The target was a DUF3168 domain-containing protein.

Target sequence: MAKTSKQIQGDVYRLLKNSTLSSMISGDVYRGDGKTSNRPRDSRKEDAVVIFTSGLSGDIQTGVVTVNIYVPDVDPYDNGVFVEDGQRAEEIERLANDWVNSLTADKSCYKFRLQQTIYTEAEPDINQHFIVVKLHYEFFGSDDAPLNIK

Starting binder sequence: NNEESLEEIAESLLKRLNFLMKEYAKTEEDIERLVTLFFLKIIARARHYIRERGIKKSEKEVVEEILKELEKRATPKQRKILEKVKEKEKEYFQ

The two are predicted to dock like this:
Amino acid sequence: MAKTSKQIQGDVYRLLKNSTLSSMISGDVYRGDGKTSNRPRDSRKEDAVVIFTSGLSGDIQTGVVTVNIYVPDVDPYDNGVFVEDGQRAEEIERLANDWVNSLTADKSCYKFRLQQTIYTEAEPDINQHFIVVKLHYEFFGSDDAPLNIK
Amino acid sequence: NNEESLEEIAESLLKRLNFLMKEYAKTEEDIERLVTLFFLKIIARARHYIRERGIKKSEKEVVEEILKELEKRATPKQRKILEKVKEKEKEYFQ
Repeated sequence: MAKTSKQIQGDVYRLLKNSTLSSMISGDVYRGDGKTSNRPRDSRKEDAVVIFTSGLSGDIQTGVVTVNIYVPDVDPYDNGVFVEDGQRAEEIERLANDWVNSLTADKSCYKFRLQQTIYTEAEPDINQHFIVVKLHYEFFGSDDAPLNIK
Repeated sequence: NNEESLEEIAESLLKRLNFLMKEYAKTEEDIERLVTLFFLKIIARARHYIRERGIKKSEKEVVEEILKELEKRATPKQRKILEKVKEKEKEYFQ
């Protein structure tokens, strides 16, 4: 049975929430739509936001789910100039890459890979940066008799 | 909601533990993964606490303070998991 955008987002949300990656960041995992999310506006924790980006129907459903992982900027000289926490961002990029590599197809019939190289983007309005993970999915839904998640 | 207290951290961690307990139900392998994931989260929260406050306590000291707050608030089911988490702590900080 084909999955909807919310079901695919939910599956990736659950995979991430159960991952080593989500256990190694200071914050939590949220769902979003690209511009808004359930992430608290004043959070200074390393939070992940899962976004359904695109999907094509067919015998094999394919598309992209984006995961944005936030890292607060630092003020290393205590002078009011906030800059990327480059060391932490590099570490989270590596942890995210490990997560994507660890994803395997299971009886739910997903295959995952990176759509693009993982990169870090600025969010200057809140003095944070976020790691961008564009996760390409393929879902082989026609052989999945029961729905695992509502 | 600038800086979380140890009590607030513990309350948040217990919600995370409840989630993991619902996801990992039955086998010893599941329990081992649950314990590993939860311990890693405690470490991540301890590191954030230290960084945010600029305190001079070690990671181990903060982890142990968090574990004390968790033990105060844990249900009997959660406490069984916390016993295993304390073994992970000993292994990690050897």

All structures and outcomes described here were predicted computationally, and none was measured in an experiment.

## Variant 1

Mutating the binder from T to I at position 36 and H to Y at position 48 left predicted affinity about the same. In helix 2, neither residue at position 36 made steady target contact. Y48 lay against target S26 and K45, as H48 had, and also reached target R44, without evident benefit. The starting sequence remained the working design.

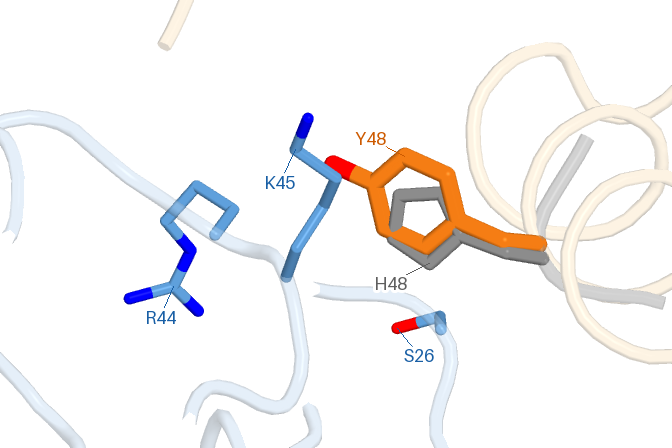
H to Y at position 48 beside target S26, R44 and K45, with the old side chain gray, the new one orange and target residues blue. The close-ups each come from a single predicted structure, whose polar contacts are dashed; a bond that most other predictions lack is treated as absent in the text.

## Variant 2

With R to S at position 16 and R to Y at position 51, computed binding went down sharply, and the binder could not be placed reliably. Binder R16, in helix 1, had hydrogen-bonded to target S22, S23 and the K17 backbone, while binder R51 had formed a salt bridge with target E46. Serine lacks arginine's reach and tyrosine its charge, so either loss may have mattered.

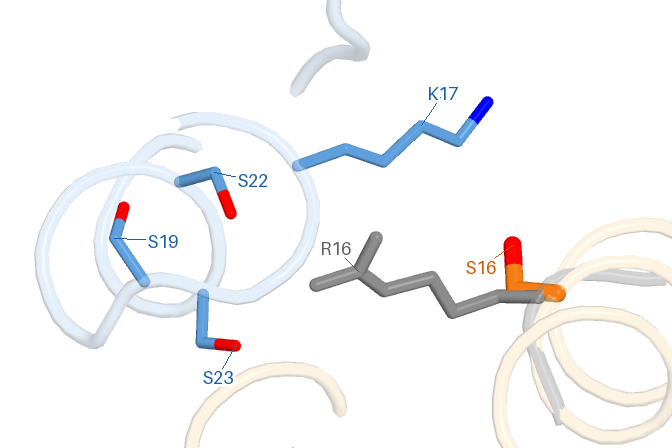
R to S at position 16, overlaid on the earlier pose, with target K17, S19, S22 and S23.

## Variant 3

The predicted effect of L to I at position 34 was strongly negative, leaving the binding mode uncertain. Binder L34, in helix 2, had no stable contact with the target, so the contacts did not explain the result.

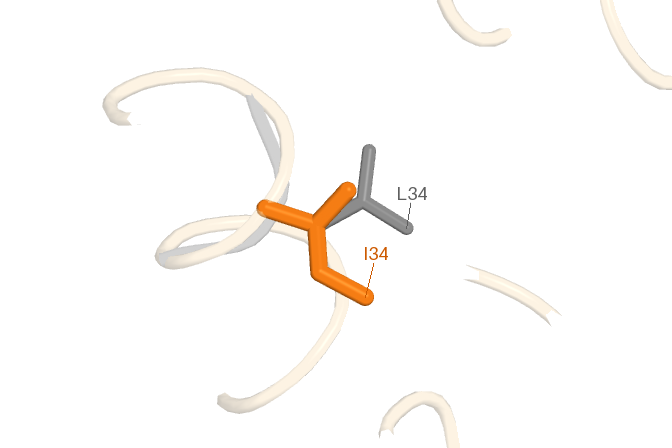
L to I at position 34, overlaid on the earlier pose, with no target residue near enough to draw.

## Variant 4

Predicted affinity decreased greatly with L to T at position 37 and L to H at position 40, and no dependable arrangement emerged. The backbone of binder L37 had hydrogen-bonded to target S23, and binder L40 had rested on target S23 and M24. More polar side chains may have suited this closely packed face of helix 2 poorly.

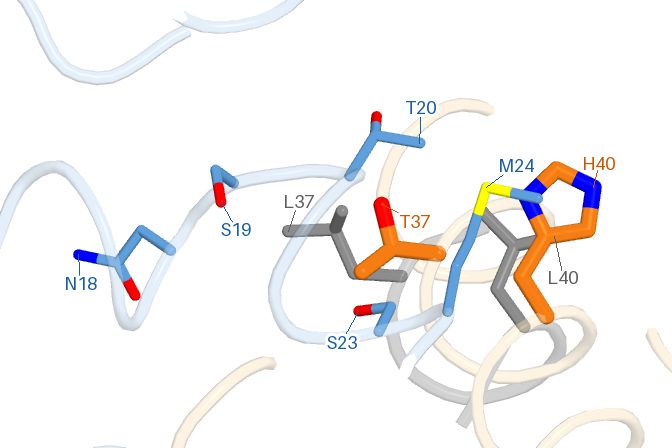
L to T at position 37 and L to H at position 40, near target T20, S23 and M24.

## Variant 5

R to L at position 16, together with A to P at position 44, sent computed binding far down and left the binder's placement unresolved. Leucine could not supply the side-chain hydrogen bonds of binder R16. Proline may also have distorted helix 2 where binder A44 had met target M24.

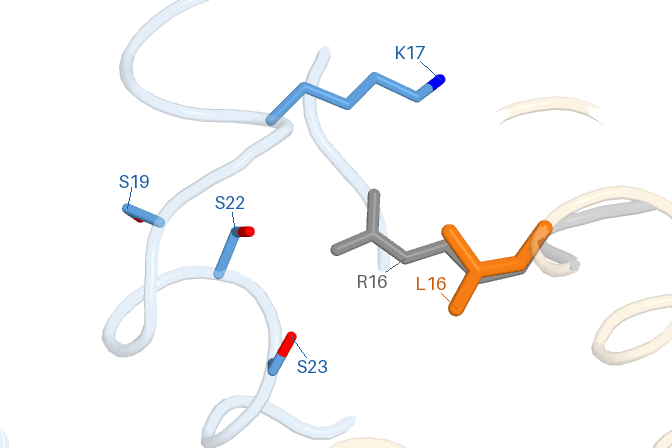
R to L at position 16, superimposed on the earlier pose, with target K17, S19, S22 and S23.

## Variant 6

R to K at position 33 had a large positive predicted effect, and this variant became the working design. Binder R33, in helix 2, had hydrogen-bonded to the backbone of target N18, whereas K33 made no persistent contact. Elsewhere, binder D30 gained a salt bridge with target K150, and binder R51 lost both its salt bridge with target E46 and its proximity to the like-charged target R88. Lysine may have let the helix settle differently, but the local contacts did not account for the gain.

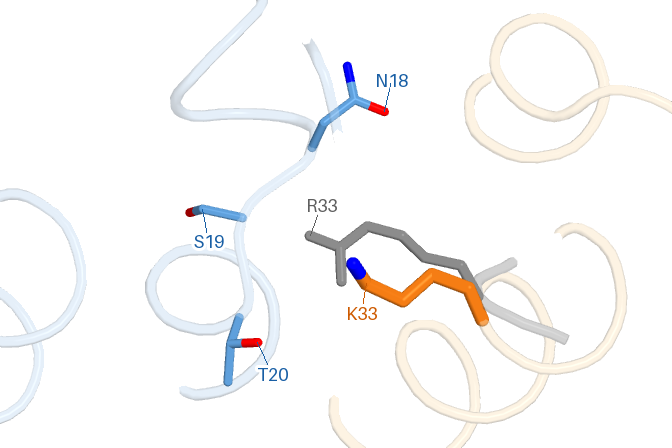
R to K at position 33, near target N18, S19 and T20.

## Variant 7

After F to Y at position 19 and K to R at position 41, predicted affinity decreased. Binder Y19 kept the ring's packing against target K17 and N18 and added a hydrogen bond to the latter. Binder R41 preserved lysine's hydrogen bonds to the target backbone at S22, I25 and G27 and added a salt bridge with target D28. These additions may have been outweighed by other shifts, including loss of the bond between binder R16 and target S23.

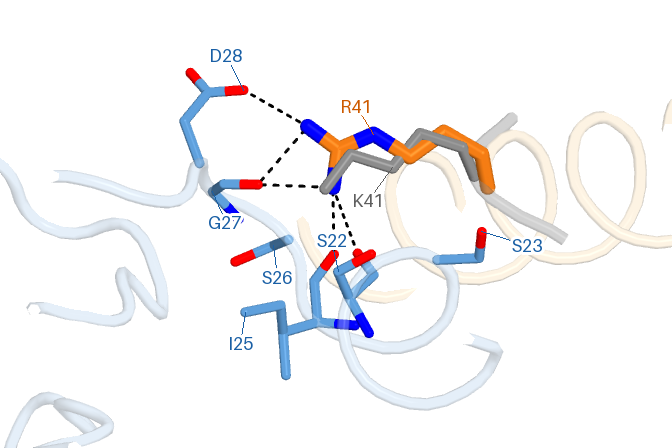
K to R at position 41, with target S22, I25, G27 and D28.

## Variant 8

Computed binding went down steeply with F to Q at position 19 and A to I at position 44. Binder Q19 replaced aromatic packing with hydrogen bonds to target N18 and the K17 backbone. Binder I44 extended beyond target M24 to I25 and S26, while binder E23 lost its salt bridge with target R14. The missing ring or the added bulk could have unsettled the fit.

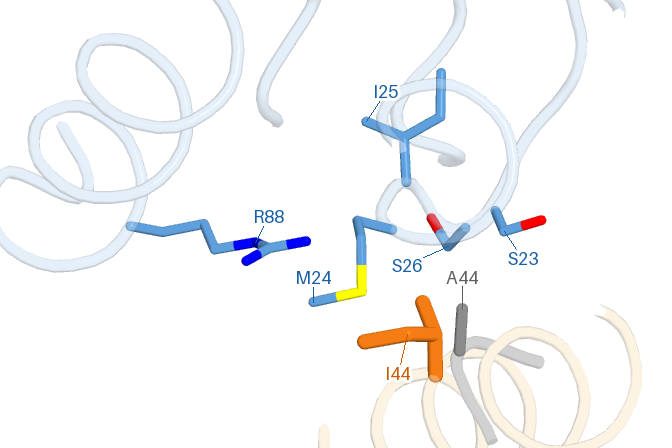
A to I at position 44, beside target M24, I25 and S26.

## Variant 9

With Y to N at position 24 and L to I at position 34, predicted affinity increased, and both mutations entered the working design. Binder Y24, in a loop, had only grazed target N18 and K150, whereas the smaller N24 hydrogen-bonded to target N18. Binder R16 and F19 gained packing, and position 34 still lacked steady contact. Because I34 alone had been strongly unfavorable, N24 was the likelier contributor, although it was never isolated and K33 was now present too.

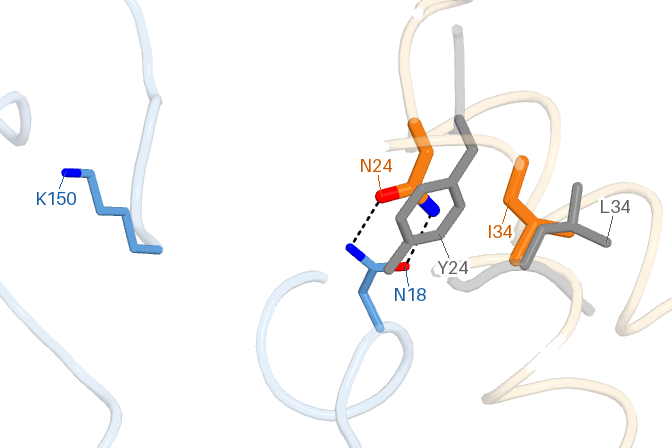
Y to N at position 24 and L to I at position 34, with target N18 and K150.

## Variant 10

For A to G at position 44, the predicted effect was negative. Binder A44 had fitted against target M24, while G44 merely brushed target S26. Removing the methyl group probably cost hydrophobic contact, and glycine may also have loosened the helix.

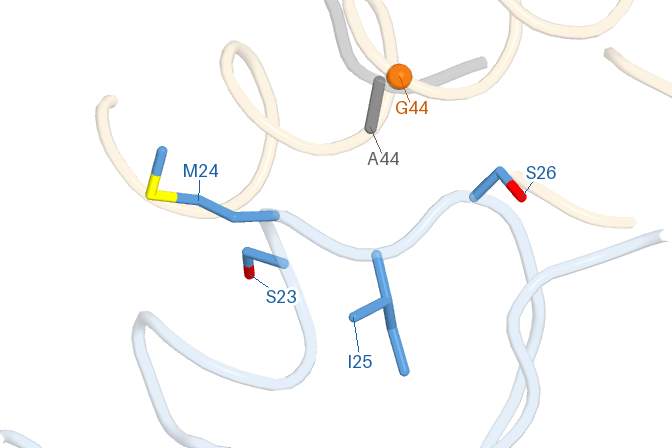
A to G at position 44, beside target S23, M24, I25 and S26.

## Variant 11

F to R at position 19 and L to D at position 37 greatly decreased predicted affinity. Binder R19 put a positive charge beside target K17, where a neutral ring had lain. Binder D37 exchanged packing against target T20 for a hydrogen bond, and binder R16 lost its contacts with target K17. Charge repulsion and the cost of partly burying aspartate were both plausible causes.

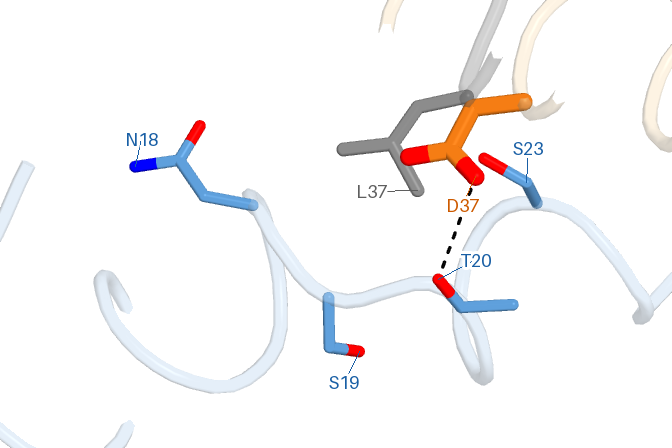
L to D at position 37, near target N18, S19, T20 and S23.

## Variant 12

Following E to Y at position 23 and A to R at position 44, computed binding went down. Binder Y23 leaned on target R14 and N18 but gave up glutamate's salt bridge to the former. Binder R44 retained contact with target M24 and bonded to its backbone, yet approached the positively charged target R88. Either mutation could have worsened the charge match.

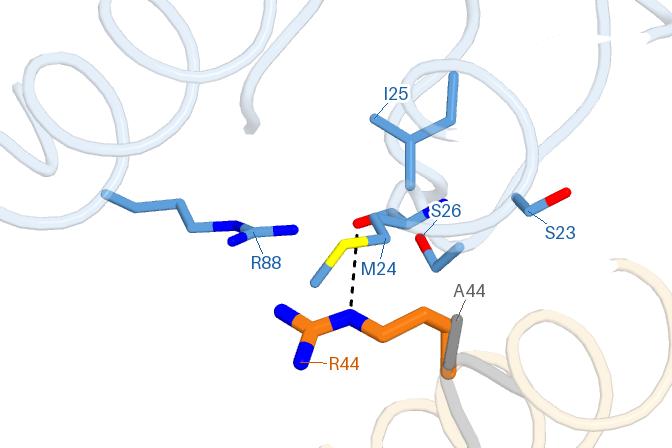
A to R at position 44, with target M24, I25 and R88.

## Variant 13

The pairing of N to T at position 24 with L to T at position 37 had a strongly negative predicted effect. Binder T24 lost the hydrogen bond to target N18. Binder T37 kept its backbone bond but lacked leucine's packing against target T20 and S23, and binder L40 lost contact with target S23 and M24. Threonine may have been too short at either site.

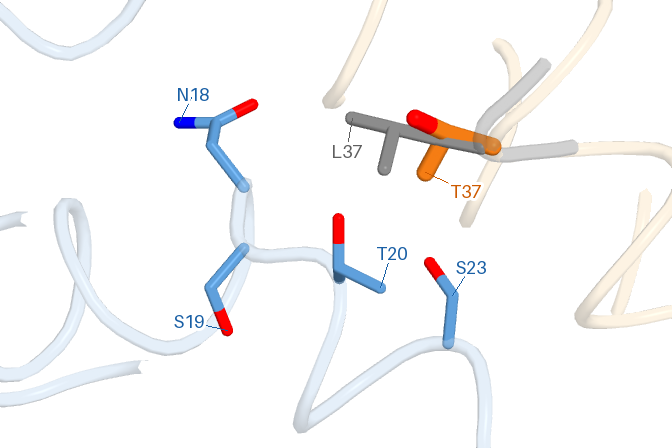
L to T at position 37, near target N18, S19, T20 and S23.

## Variant 14

R to T at position 16 and K to N at position 41 sharply decreased predicted affinity, and no reliable complex was obtained. Binder R16 and K41 had supplied hydrogen bonds to target K17, S22, S23, I25 and G27 between them. The shorter replacements probably could not span those distances.

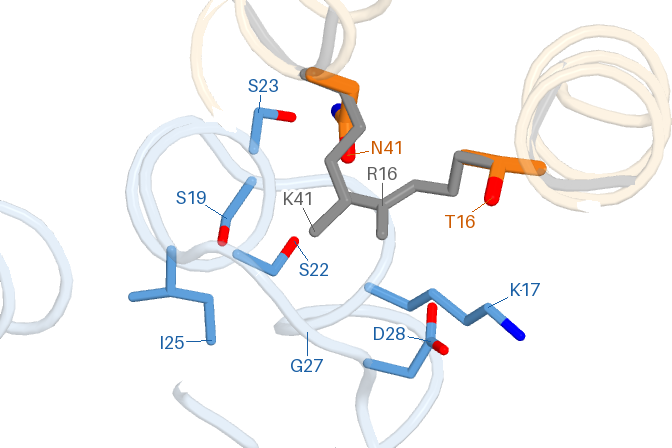
R to T at position 16 and K to N at position 41, overlaid on the earlier pose, with target K17, S22, S23, I25 and G27.

## Variant 15

With L to S at position 20, computed binding went down. Binder L20 had made only marginal contact with target K17 and N18, and S20 just skimmed the latter. However, binder R16 and F19 lost some packing, and binder E23 lost its salt bridge with target R14, suggesting that leucine had helped position its neighbors in helix 1.

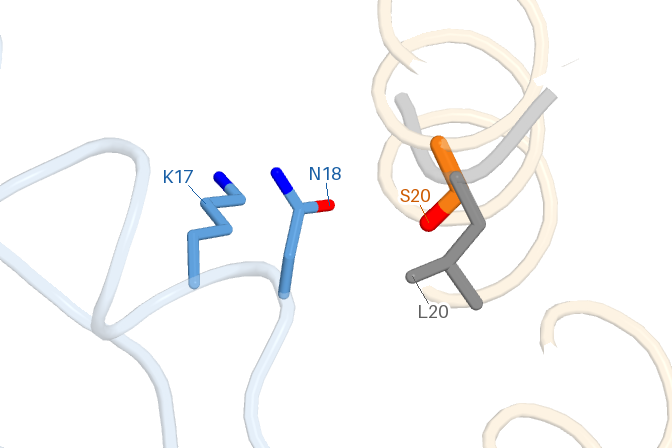
L to S at position 20, beside target K17 and N18.

## Final design and target preferences

The best design overall was variant 9, carrying Y to N at position 24, R to K at position 33 and L to I at position 34. Its predicted affinity was far above that of the start, and its interface was modelled with confidence.

Final binder sequence: NNEESLEEIAESLLKRLNFLMKENAKTEEDIEKIVTLFFLKIIARARHYIRERGIKKSEKEVVEEILKELEKRATPKQRKILEKVKEKEKEYFQ

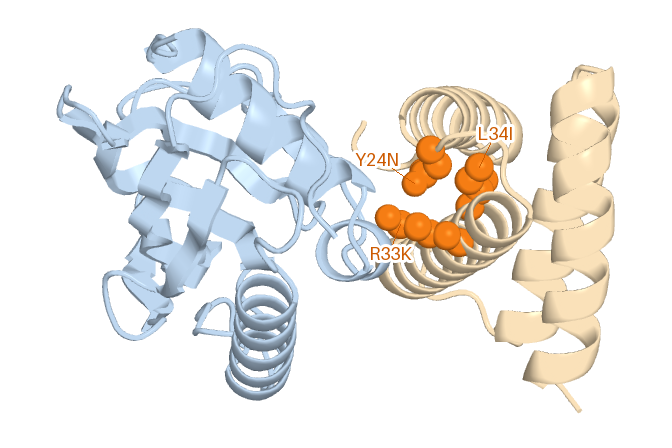
The final complex, with the target pale blue, the binder pale orange and side chains that differ from the start as orange spheres.

The predictions favored long hydrogen-bond donors at binder R16 and K41, reaching the target's backbone and serines between K17 and G27. They also favored nonpolar packing: binder F19 against target R14, K17 and N18, binder L37 and L40 over target T20, S23 and M24, and a small A44 against target M24. At the edges, acidic E23 paired with target R14, and N24 bonded to target N18. Binder L20 and K33 were preferred despite little direct contact, and position 48 accepted histidine or tyrosine.

The predictions argued against shortening binder positions 16 and 41, putting polar residues at 19, 20, 37 or 40, placing glycine, proline or bulky residues at 44, and bringing positive charge near target K17 or R88. Most of these preferences came from paired mutations and remained tentative, with the clearest single-mutation support for keeping L20, K33 and A44.